# Fitting a binder to the strands and loops of a DUF2345 domain

The binder covers a face of the target built from neighbouring strands and the loops beside them. Much of it is oily or neutral, with positive side chains around the patch. The target is a DUF2345 domain-containing protein from Actinomycetota, and the binder is a 67-residue minibinder. Every structure here is a computed model, and every effect on binding is a computed estimate, not a measurement.

Target sequence: MATKAGERLDFDGGVQVIVTKGGEADISASSGGEGLKVGKRYQDEDSGIEVLVTKPGAVTLQCNGKDMALQEPKKTKSAD

Starting binder sequence: GHPSNEVTVVRFTHKGRTYWAIYIFDKGVEYYFFFELDPYNPNELHEVEDPKIIRIAKRVILREMNQ

Modelled complex:
């Protein structure tokens, strides 16, 4: 299965994400975890899939059974 | 009622490029996200920084919401 950029995906618990980078994997959700909040982004480094949370919910997202990682907020530049 | 979560997603084109405009209302807070489809990789969206495109995208969102 493939996930396409621009897709809006709905999951149990009223959770919704929009795909910002697609890949060759499906996204699934399991109940529990810290939950998804609006505006947070998640990624799977193996598939390259990235999503943006548009509707919150108490689930964890997975690609091929592996939890998707919360993407750290981007700072435009690193400065020491 | 309690506040609902509402999402508006609109895809539009401008000068041959494809954009996504996303409006979210959640618990009384409004969120906007704007992306451009990568012109060389049709499976990647990139954040829009051009204020002219953002202004157009907000207008497109408002039009969609008024229906």
């Amino acid at each position: 299965m493939a996930t396409k950029a621009g897709e809006r995906l709905d999951f149990d618990g009223g959770v919704q994400v929009i795909v910002t980078k697609g890949g060759e994997a499906d996204i699934s959700a399991s109940s529990g975890g810290e939950g998804l909040k609006v505006g947070k982004r998640y990624q799977d480094e193996d598939s390259g899939i990235e999503v943006l949370v548009t509707k919150p919910g108490a689930v964890t997202l997975q690609c091929n059974g592996k939890d998707m990682a919360l993407q750290e907020p981007k700072k435009t530049k690193s400065a020491d | 009622g309690h506040p609902s979560n509402e999402v508006t997603v609109v895809r539009f084109t401008h000068k041959g490029r494809t954009y996504w405009a996303i409006y979210i209302f959640d618990k009384g807070v409004e969120y906007y996200f704007f992306f451009e489809l990568d012109p060389y990789n049709p499976n990647e969206l990139h954040e829009v920084e051009d204020p002219k495109i953002i202004r157009i995208a907000k207008r497109v969102i408002l039009r969609e919401m008024n229906q």

On the target, the oily part includes Ile18, Val38, Leu52 and Pro56, while Lys21, Arg41 and Lys55 bring positive charge. The starting binder lays Val9, Ile22, Ile24, Phe33, Phe35 and Leu45 over this face. Its Asn43 bonds to the loops at Ala5 and Gly22, and its Glu47 pairs with Arg41. Each trial below changes the running best, meaning the best design so far.

## The loop facing Lys21 and its surroundings

Trial 1 makes one mutation, E44R. Glu44 sits in a binder loop, against the target's Lys21. How does arginine do in its place?

Result: E44R is predicted to boost binding, so Arg44 joins the running best. It rests on Lys21, as Glu44 did. The contacts don't explain the gain, since two positive side chains would be expected to repel.

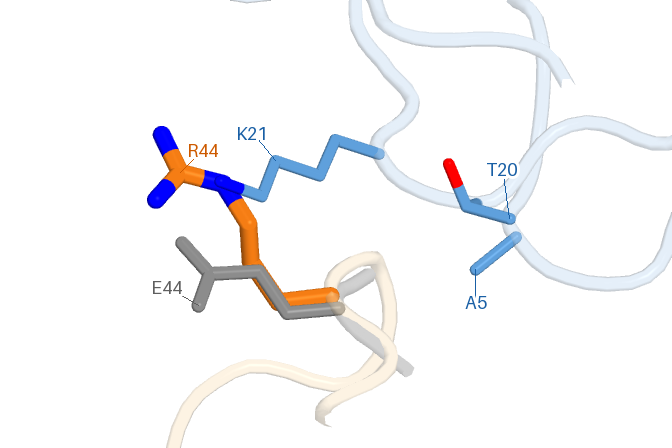
E44R near the target's Ala5, Thr20 and Lys21, with the old side chain gray, the new one orange and the target's residues blue. Here and below, any dashes link polar atoms that lie close in one sampled model; the discussion ignores those that don't recur across predictions.

Trial 2 combines V9D + W20Y + N43Q. Val9 touches the target's Arg8 and Ile18, and Trp20 covers Gly6. Asn43's side chain hydrogen-bonds to the backbone of Ala5, while its own backbone pairs with Gly22. What does the trio do?

Result: Binding is predicted to diminish greatly, and the running best stands. Tyr20 and Gln43 keep the old contacts, and Asp9 forms a salt bridge with Arg8 but leaves Ile18. An acid is probably a poor substitute for an oily side chain there, though the trial can't separate the three.

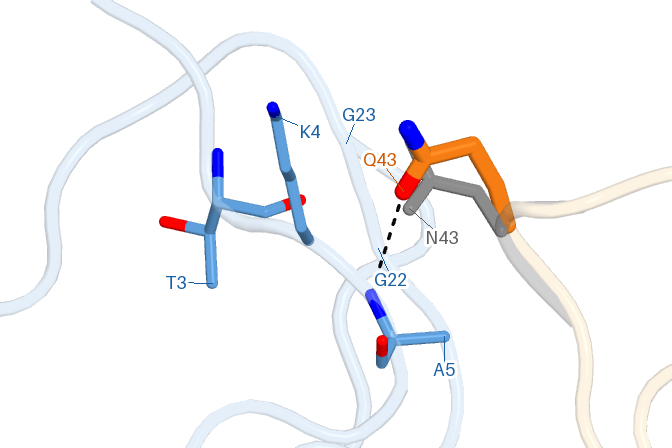
N43Q near the target's Thr3, Lys4, Ala5, Gly22 and Gly23.

Trial 3 returns to position 44 with R44G. Arg44 lies along the target's Lys21. Does this loop need a side chain at all?

Result: R44G is predicted to diminish binding by a wide margin, and Arg44 stays. Glycine makes only slight contact with Ala5, Thr20 and Lys21. The likely reason is simple: it has no side chain to cover the lysine.

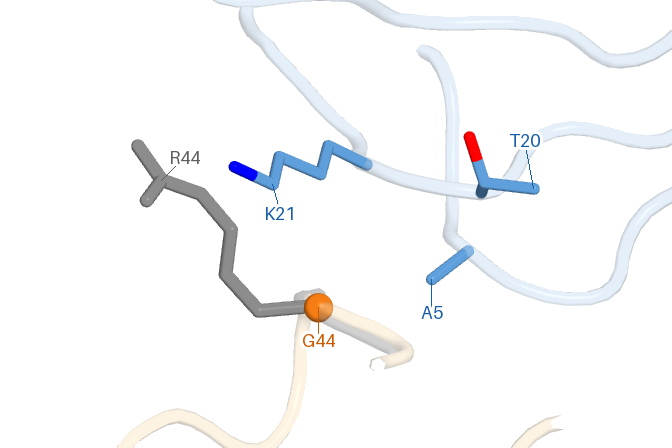
R44G near the target's Ala5, Thr20 and Lys21.

## Strand contacts at Ile18 and Arg41

Trial 4 pairs I22A + E47A. Ile22 covers the target's Ile18, and Glu47 both touches Arg41 and forms a salt bridge with it. What happens when both become alanine?

Result: The pair is predicted to diminish binding strongly and is dropped. Neither alanine holds a steady contact with the target. The loss of oily cover and of a charge pair probably both matter, but their shares are unknown.

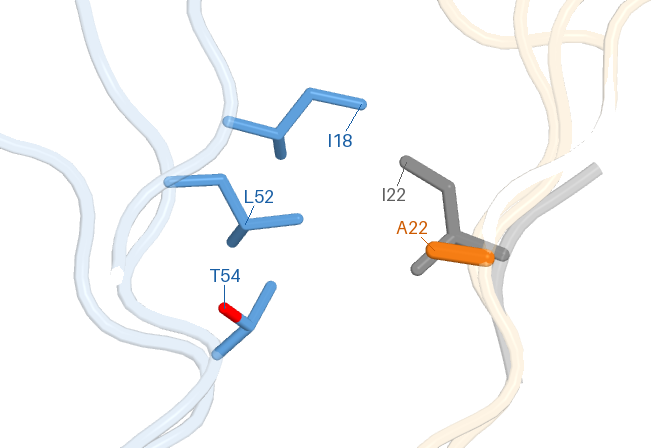
I22A near the target's Ile18, Leu52 and Thr54.

Trial 5 tests R44V + I53E. Arg44 touches Lys21, whereas Ile53, in the binder's helix, has no steady contact with the target. Can valine serve at the loop while the helix gains an acid?

Result: A large drop in binding is predicted, so neither mutation is kept. Val44 still touches Lys21, but the whole binder shifts in the model. With two mutations and a moved pose, the cause can't be pinned down.

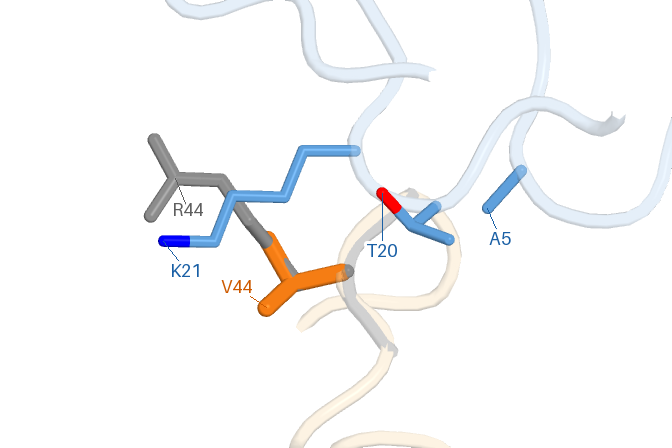
R44V near the target's Ala5, Thr20 and Lys21.

Trial 6 joins E6R + E47D. Glu6, on the first strand, has no steady target contact. Glu47 touches Arg41 and pairs with its charge. How does a shorter acid do at 47, with arginine at 6?

Result: Together they are predicted to boost binding, and the running best now carries Arg6 and Asp47. Asp47 keeps the salt bridge without the extra packing, and the binder's Asp26 now reaches Pro56. Keeping a negative charge beside Arg41 probably helps, but neither mutation is isolated.

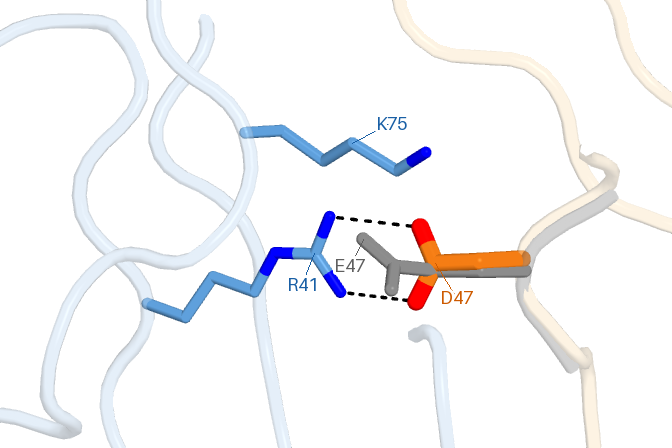
E47D near the target's Arg41 and Lys75.

## The Asn43 loop and the Val38 edge

Trial 7 makes Y31I + N43D + D47S. Tyr31 covers the target's Val38, Asn43 bonds to Ala5 and Gly22, and Asp47 pairs with Arg41. Does the interface tolerate all three?

Result: The trio is predicted to diminish binding severely, and the running best is unchanged. The model no longer settles on a dependable placement, so the new contacts can't be read. Losing the charge opposite Arg41 may contribute.

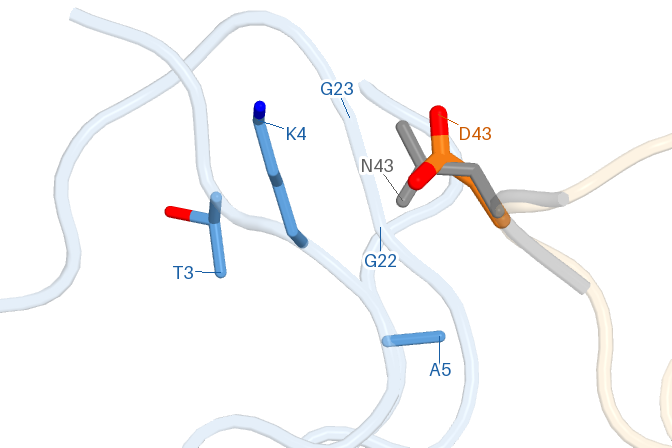
N43D near the target's Thr3, Lys4, Ala5, Gly22 and Gly23.

Trial 8 is N43T alone. Asn43's side chain bonds to the backbone of Ala5, and its backbone pairs with that of Gly22. Can threonine take over?

Result: N43T is predicted to leave binding about where it was, so Asn43 is retained. Thr43 keeps the backbone pairing and the contact with Gly22 but gives up the bond to Ala5, and Asp26 loses touch with Pro56. The surviving backbone pairing may explain why so little changes.

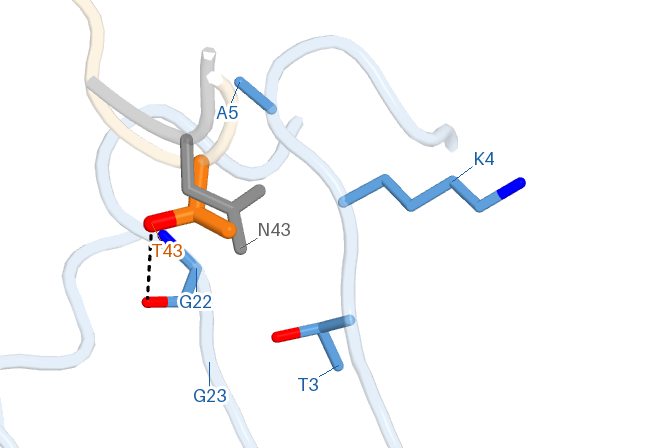
N43T near the target's Thr3, Lys4, Ala5, Gly22 and Gly23.

Trial 9 pairs D26S + N43D. Asp26, on the second strand, touches the target's Val38 and Pro56, and Asn43 holds the loop as before. How do a smaller side chain at 26 and an acid at 43 fare?

Result: The two are predicted to diminish binding, and both are set aside. Ser26 only grazes Val38, and Asp43 lacks the side-chain bond to Ala5. Serine is probably too small to cover the edge, though Asp43 may share the blame.

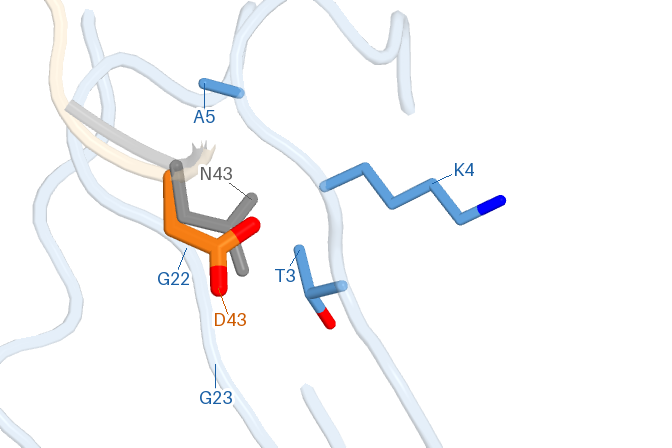
N43D near the target's Thr3, Lys4, Ala5, Gly22 and Gly23.

## Position 44 and the neighbouring strands

Trial 10 combines D26H + R44E + E49Y. Asp26 touches Val38 and Pro56, Arg44 touches Lys21, and Glu49 has no steady target contact. What does this mix of ring and charge bring?

Result: Binding is predicted to get a boost, and His26, Glu44 and Tyr49 all enter the running best. His26 and Glu44 hold the same target residues as before, while Asn5 loses its contacts with Thr54 and Lys55. Histidine's larger ring may suit the Val38 edge, but no single mutation can claim the gain.

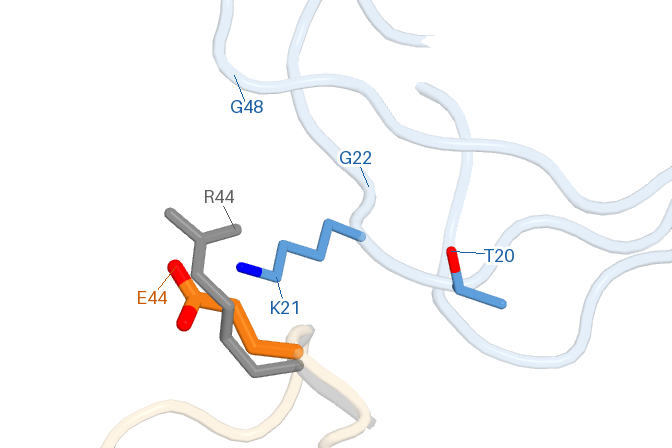
R44E near the target's Thr20, Lys21, Gly22 and Gly48.

Trial 11 is E44L alone. Glu44 again lies against the target's Lys21. Would an oily side chain of similar size do?

Result: E44L is predicted to diminish binding by a large amount, and Glu44 stays. Leu44 still touches Lys21, yet Asn43 loses its side-chain bonds to Thr3 and Ala5 and its contact with Lys4. An oily group probably suits a charged lysine less well than a charged one does.

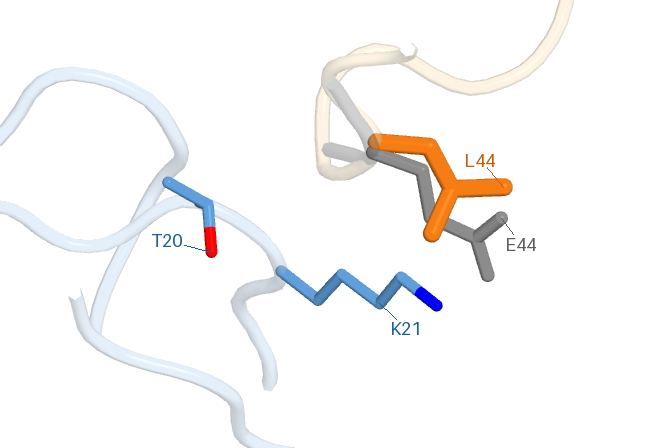
E44L near the target's Thr20 and Lys21.

Trial 12 makes F35Y + E44D + L45F. Phe35 covers the target's Thr20, Arg41 and Leu52, and Glu44 touches Lys21. Leu45 covers Ala5 and Thr20 and pairs with Thr20 through its backbone. How does the set perform?

Result: These three are predicted to diminish binding, and none is carried forward. Asp44 gains a salt bridge with Lys21 and Phe45 reaches Gly6, but Tyr35 keeps only Thr20. Tyrosine's polar hydroxyl may fit poorly near oily Leu52.

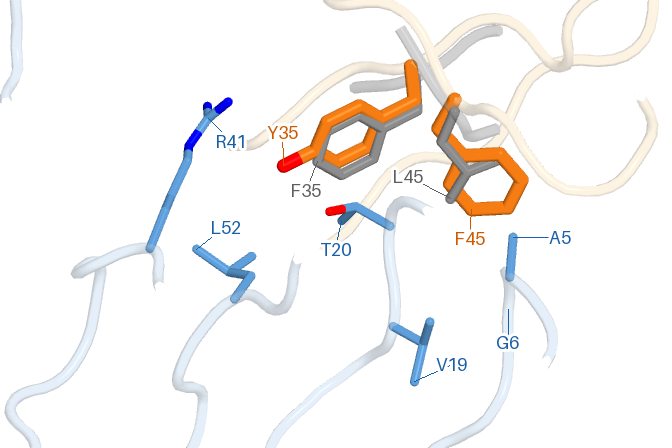
L45F and F35Y near the target's Ala5, Gly6, Val19, Thr20, Arg41 and Leu52.

## Oily strands and the charge at Arg41

Trial 13 pairs I24L + H46N. Ile24 covers the target's Val38 and Thr54, while His46 has no steady target contact. Does leucine, equally oily but differently shaped, do the same job?

Result: The pair is predicted to diminish binding and goes no further. Leu24 touches the same two residues, and the only listed loss is Asn43's contact with Lys4. The contacts explain little here.

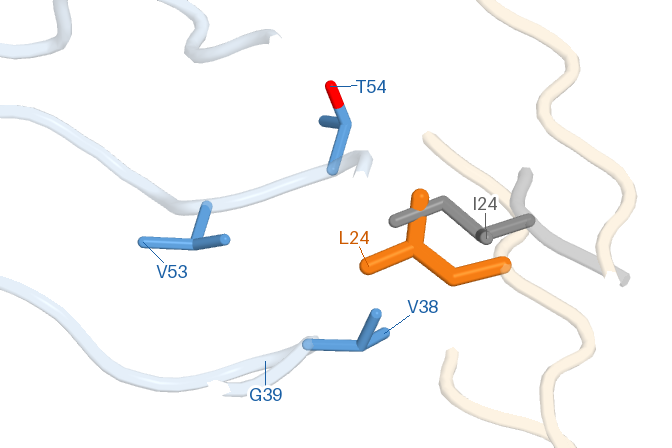
I24L near the target's Val38, Gly39, Val53 and Thr54.

Trial 14 puts two aromatics on the strands, I22F + L45F. Ile22 covers Ile18, and Leu45 covers Ala5 and Thr20. Is there room for more bulk?

Result: A large fall in binding is predicted, so Ile22 and Leu45 remain. Both phenylalanines keep the old contacts and Phe45 adds Gly6, but Asn43 loses its bonds to Thr3 and Ala5. The added bulk may disturb that neighbouring loop.

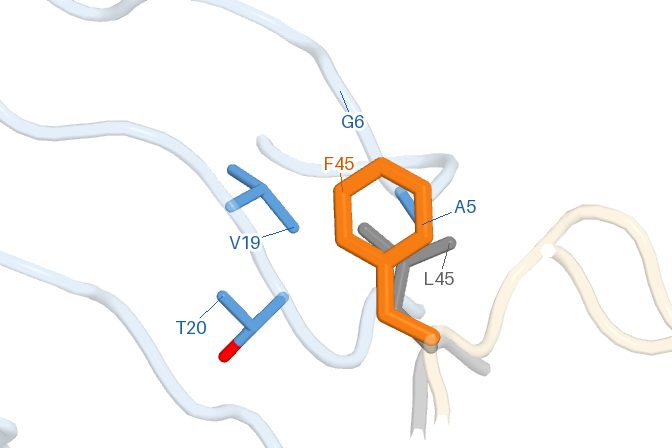
L45F near the target's Ala5, Gly6, Val19 and Thr20.

Trial 15 is D47E alone. Asp47 forms a salt bridge with the target's Arg41. Does the longer acid do as well?

Result: D47E is predicted to diminish binding greatly, and Asp47 stays. Glu47 keeps the salt bridge and even adds packing on Arg41, while Asn43 loses touch with Lys4. Length is the only chemical difference, so the shorter acid seems to suit this spot, though the contacts don't show why.

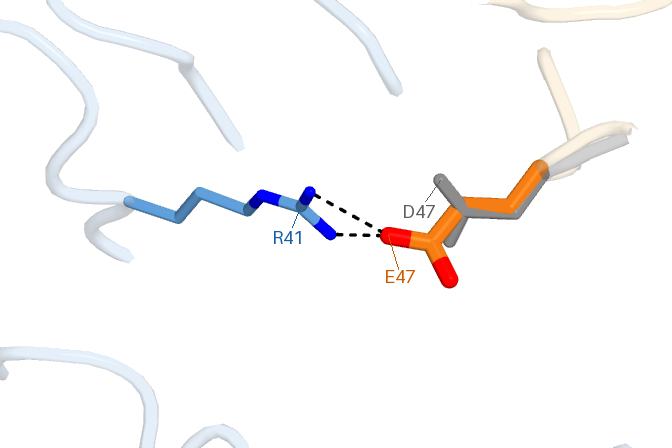
D47E near the target's Arg41.

## Returning to the loops and edges

Trial 16 pairs F33Y + N43H. Phe33 covers the target's Gly39 and Leu52. Asn43's side chain bonds to the backbones of Thr3 and Ala5, and its backbone pairs with Gly22. What do two new rings do?

Result: Both are rejected, as binding is predicted to diminish sharply. Tyr33 keeps its contacts, but His43 retains only those with Gly22. The lost side-chain bonds are a plausible cause, though Tyr33 isn't cleared.

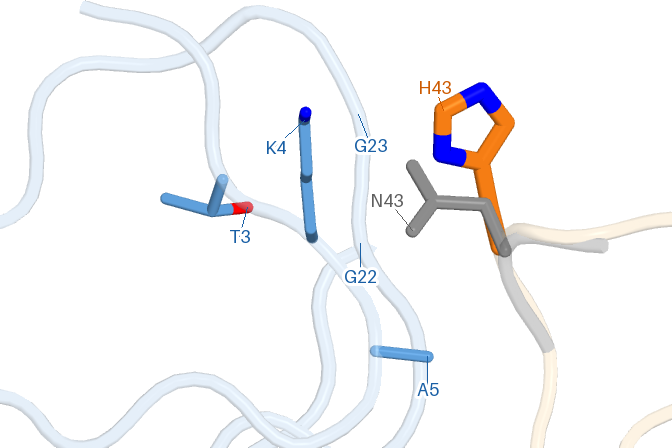
N43H near the target's Thr3, Lys4, Ala5, Gly22 and Gly23.

Trial 17 makes N5H + D47E + R63E. Asn5 and Arg63 have no steady target contact, and Asp47 pairs with Arg41. Can new side chains at the edges add to the interface?

Result: The combination is predicted to diminish binding heavily, and the running best holds. His5 does bond to the backbone of Thr54 and touch Lys55, and Glu47 keeps its salt bridge. D47E alone already brought a large predicted drop, which may account for much of this one.

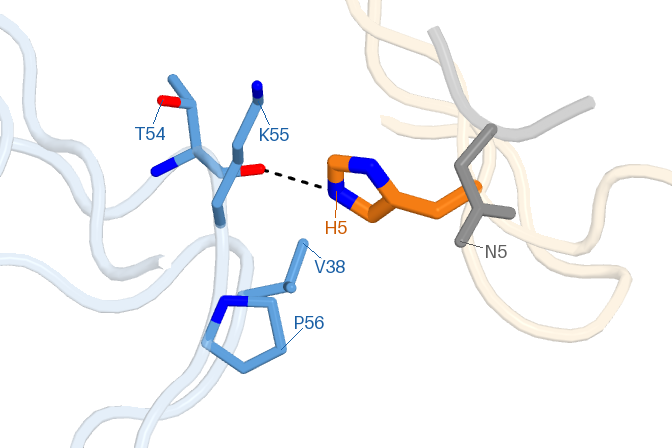
N5H near the target's Val38, Thr54, Lys55 and Pro56.

Trial 18 makes F33I + L45I + D47G. Phe33 covers Gly39 and Leu52, Leu45 covers Ala5 and Thr20, and Asp47 pairs with Arg41. Does the interface survive with smaller or reshaped side chains?

Result: Much weaker binding is predicted, and all three are discarded. The model gives no reliable placement, so contacts can't be compared. Removing both an aromatic ring and a charge probably hurts.

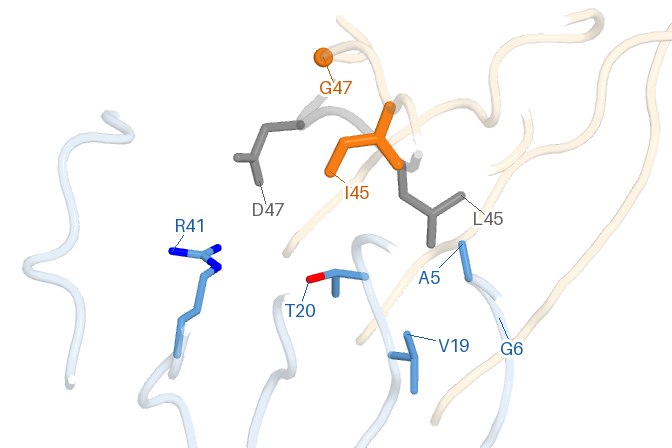
L45I and D47G near the target's Ala5, Gly6, Val19, Thr20 and Arg41.

Trial 19 combines V9I + H26F + H46N. Val9 covers Ile18, His26 touches Val38 and Pro56, and His46 has no steady target contact. Do oilier choices at 9 and 26 change anything?

Result: Binding is predicted to stay about the same, so the running best is kept. Ile9 adds Arg8, Phe26 holds Val38 and Pro56, and Asn43 loses Lys4. Similar size and oily cover may explain the small effect.

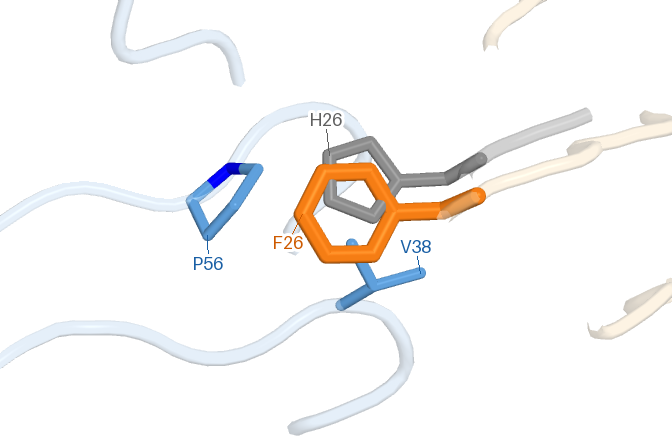
H26F near the target's Val38 and Pro56.

## The final design

The best design is the one reached in trial 10. It differs from the start by E6R + D26H + E47D + E49Y, with position 44 back to glutamate, and its binding is predicted to be far stronger than the starting design's.

Final binder sequence: GHPSNRVTVVRFTHKGRTYWAIYIFHKGVEYYFFFELDPYNPNELHDVYDPKIIRIAKRVILREMNQ

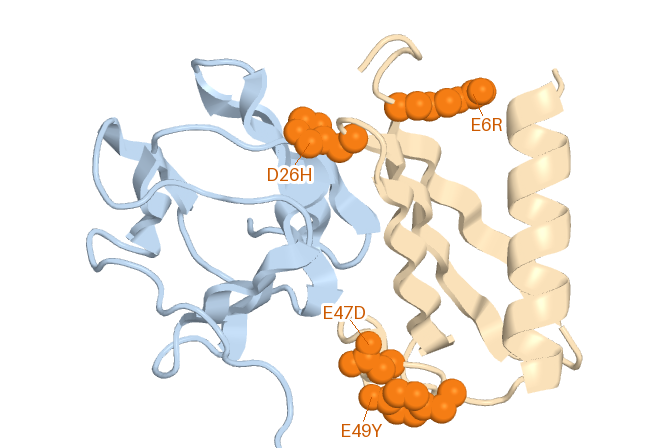
The whole final complex, with the target pale blue, the binder pale orange and the side chains that differ from the start as orange spheres.

## What this target wants from a binder

The predictions favor an oily centre on the strands. Ile22 over Ile18, Ile24 over Val38 and Thr54, Phe33 and Phe35 over Leu52, and Leu45 over Ala5 and Thr20 all outlast their replacements, though each was changed only in company. Extra contacts from a bulkier ring are no guarantee of a gain. Position 9 also looks best kept oily, with valine and isoleucine seeming interchangeable.

Around that centre, charge and polarity matter. Position 47 wants aspartate opposite Arg41, and the trial of glutamate alone is the clearest evidence. Position 44 wants a long, charged side chain against Lys21. Glycine and leucine, each tested alone, are predicted to be much worse, while the choice between glutamate and arginine stays open. At 43, asparagine can bond to the loop backbone, and threonine is predicted to do about as well. Aspartate, glutamine and histidine appeared only in weaker combinations.

At 26, a side chain large enough to cover Val38 and Pro56 seems preferable to serine. Arg6 and Tyr49 came in with successful combinations but touch nothing steadily, so their value is unresolved. What to avoid, on these predictions, is stripping side chains from the interface, putting oily groups against Lys21, or judging a mutation by its number of contacts alone.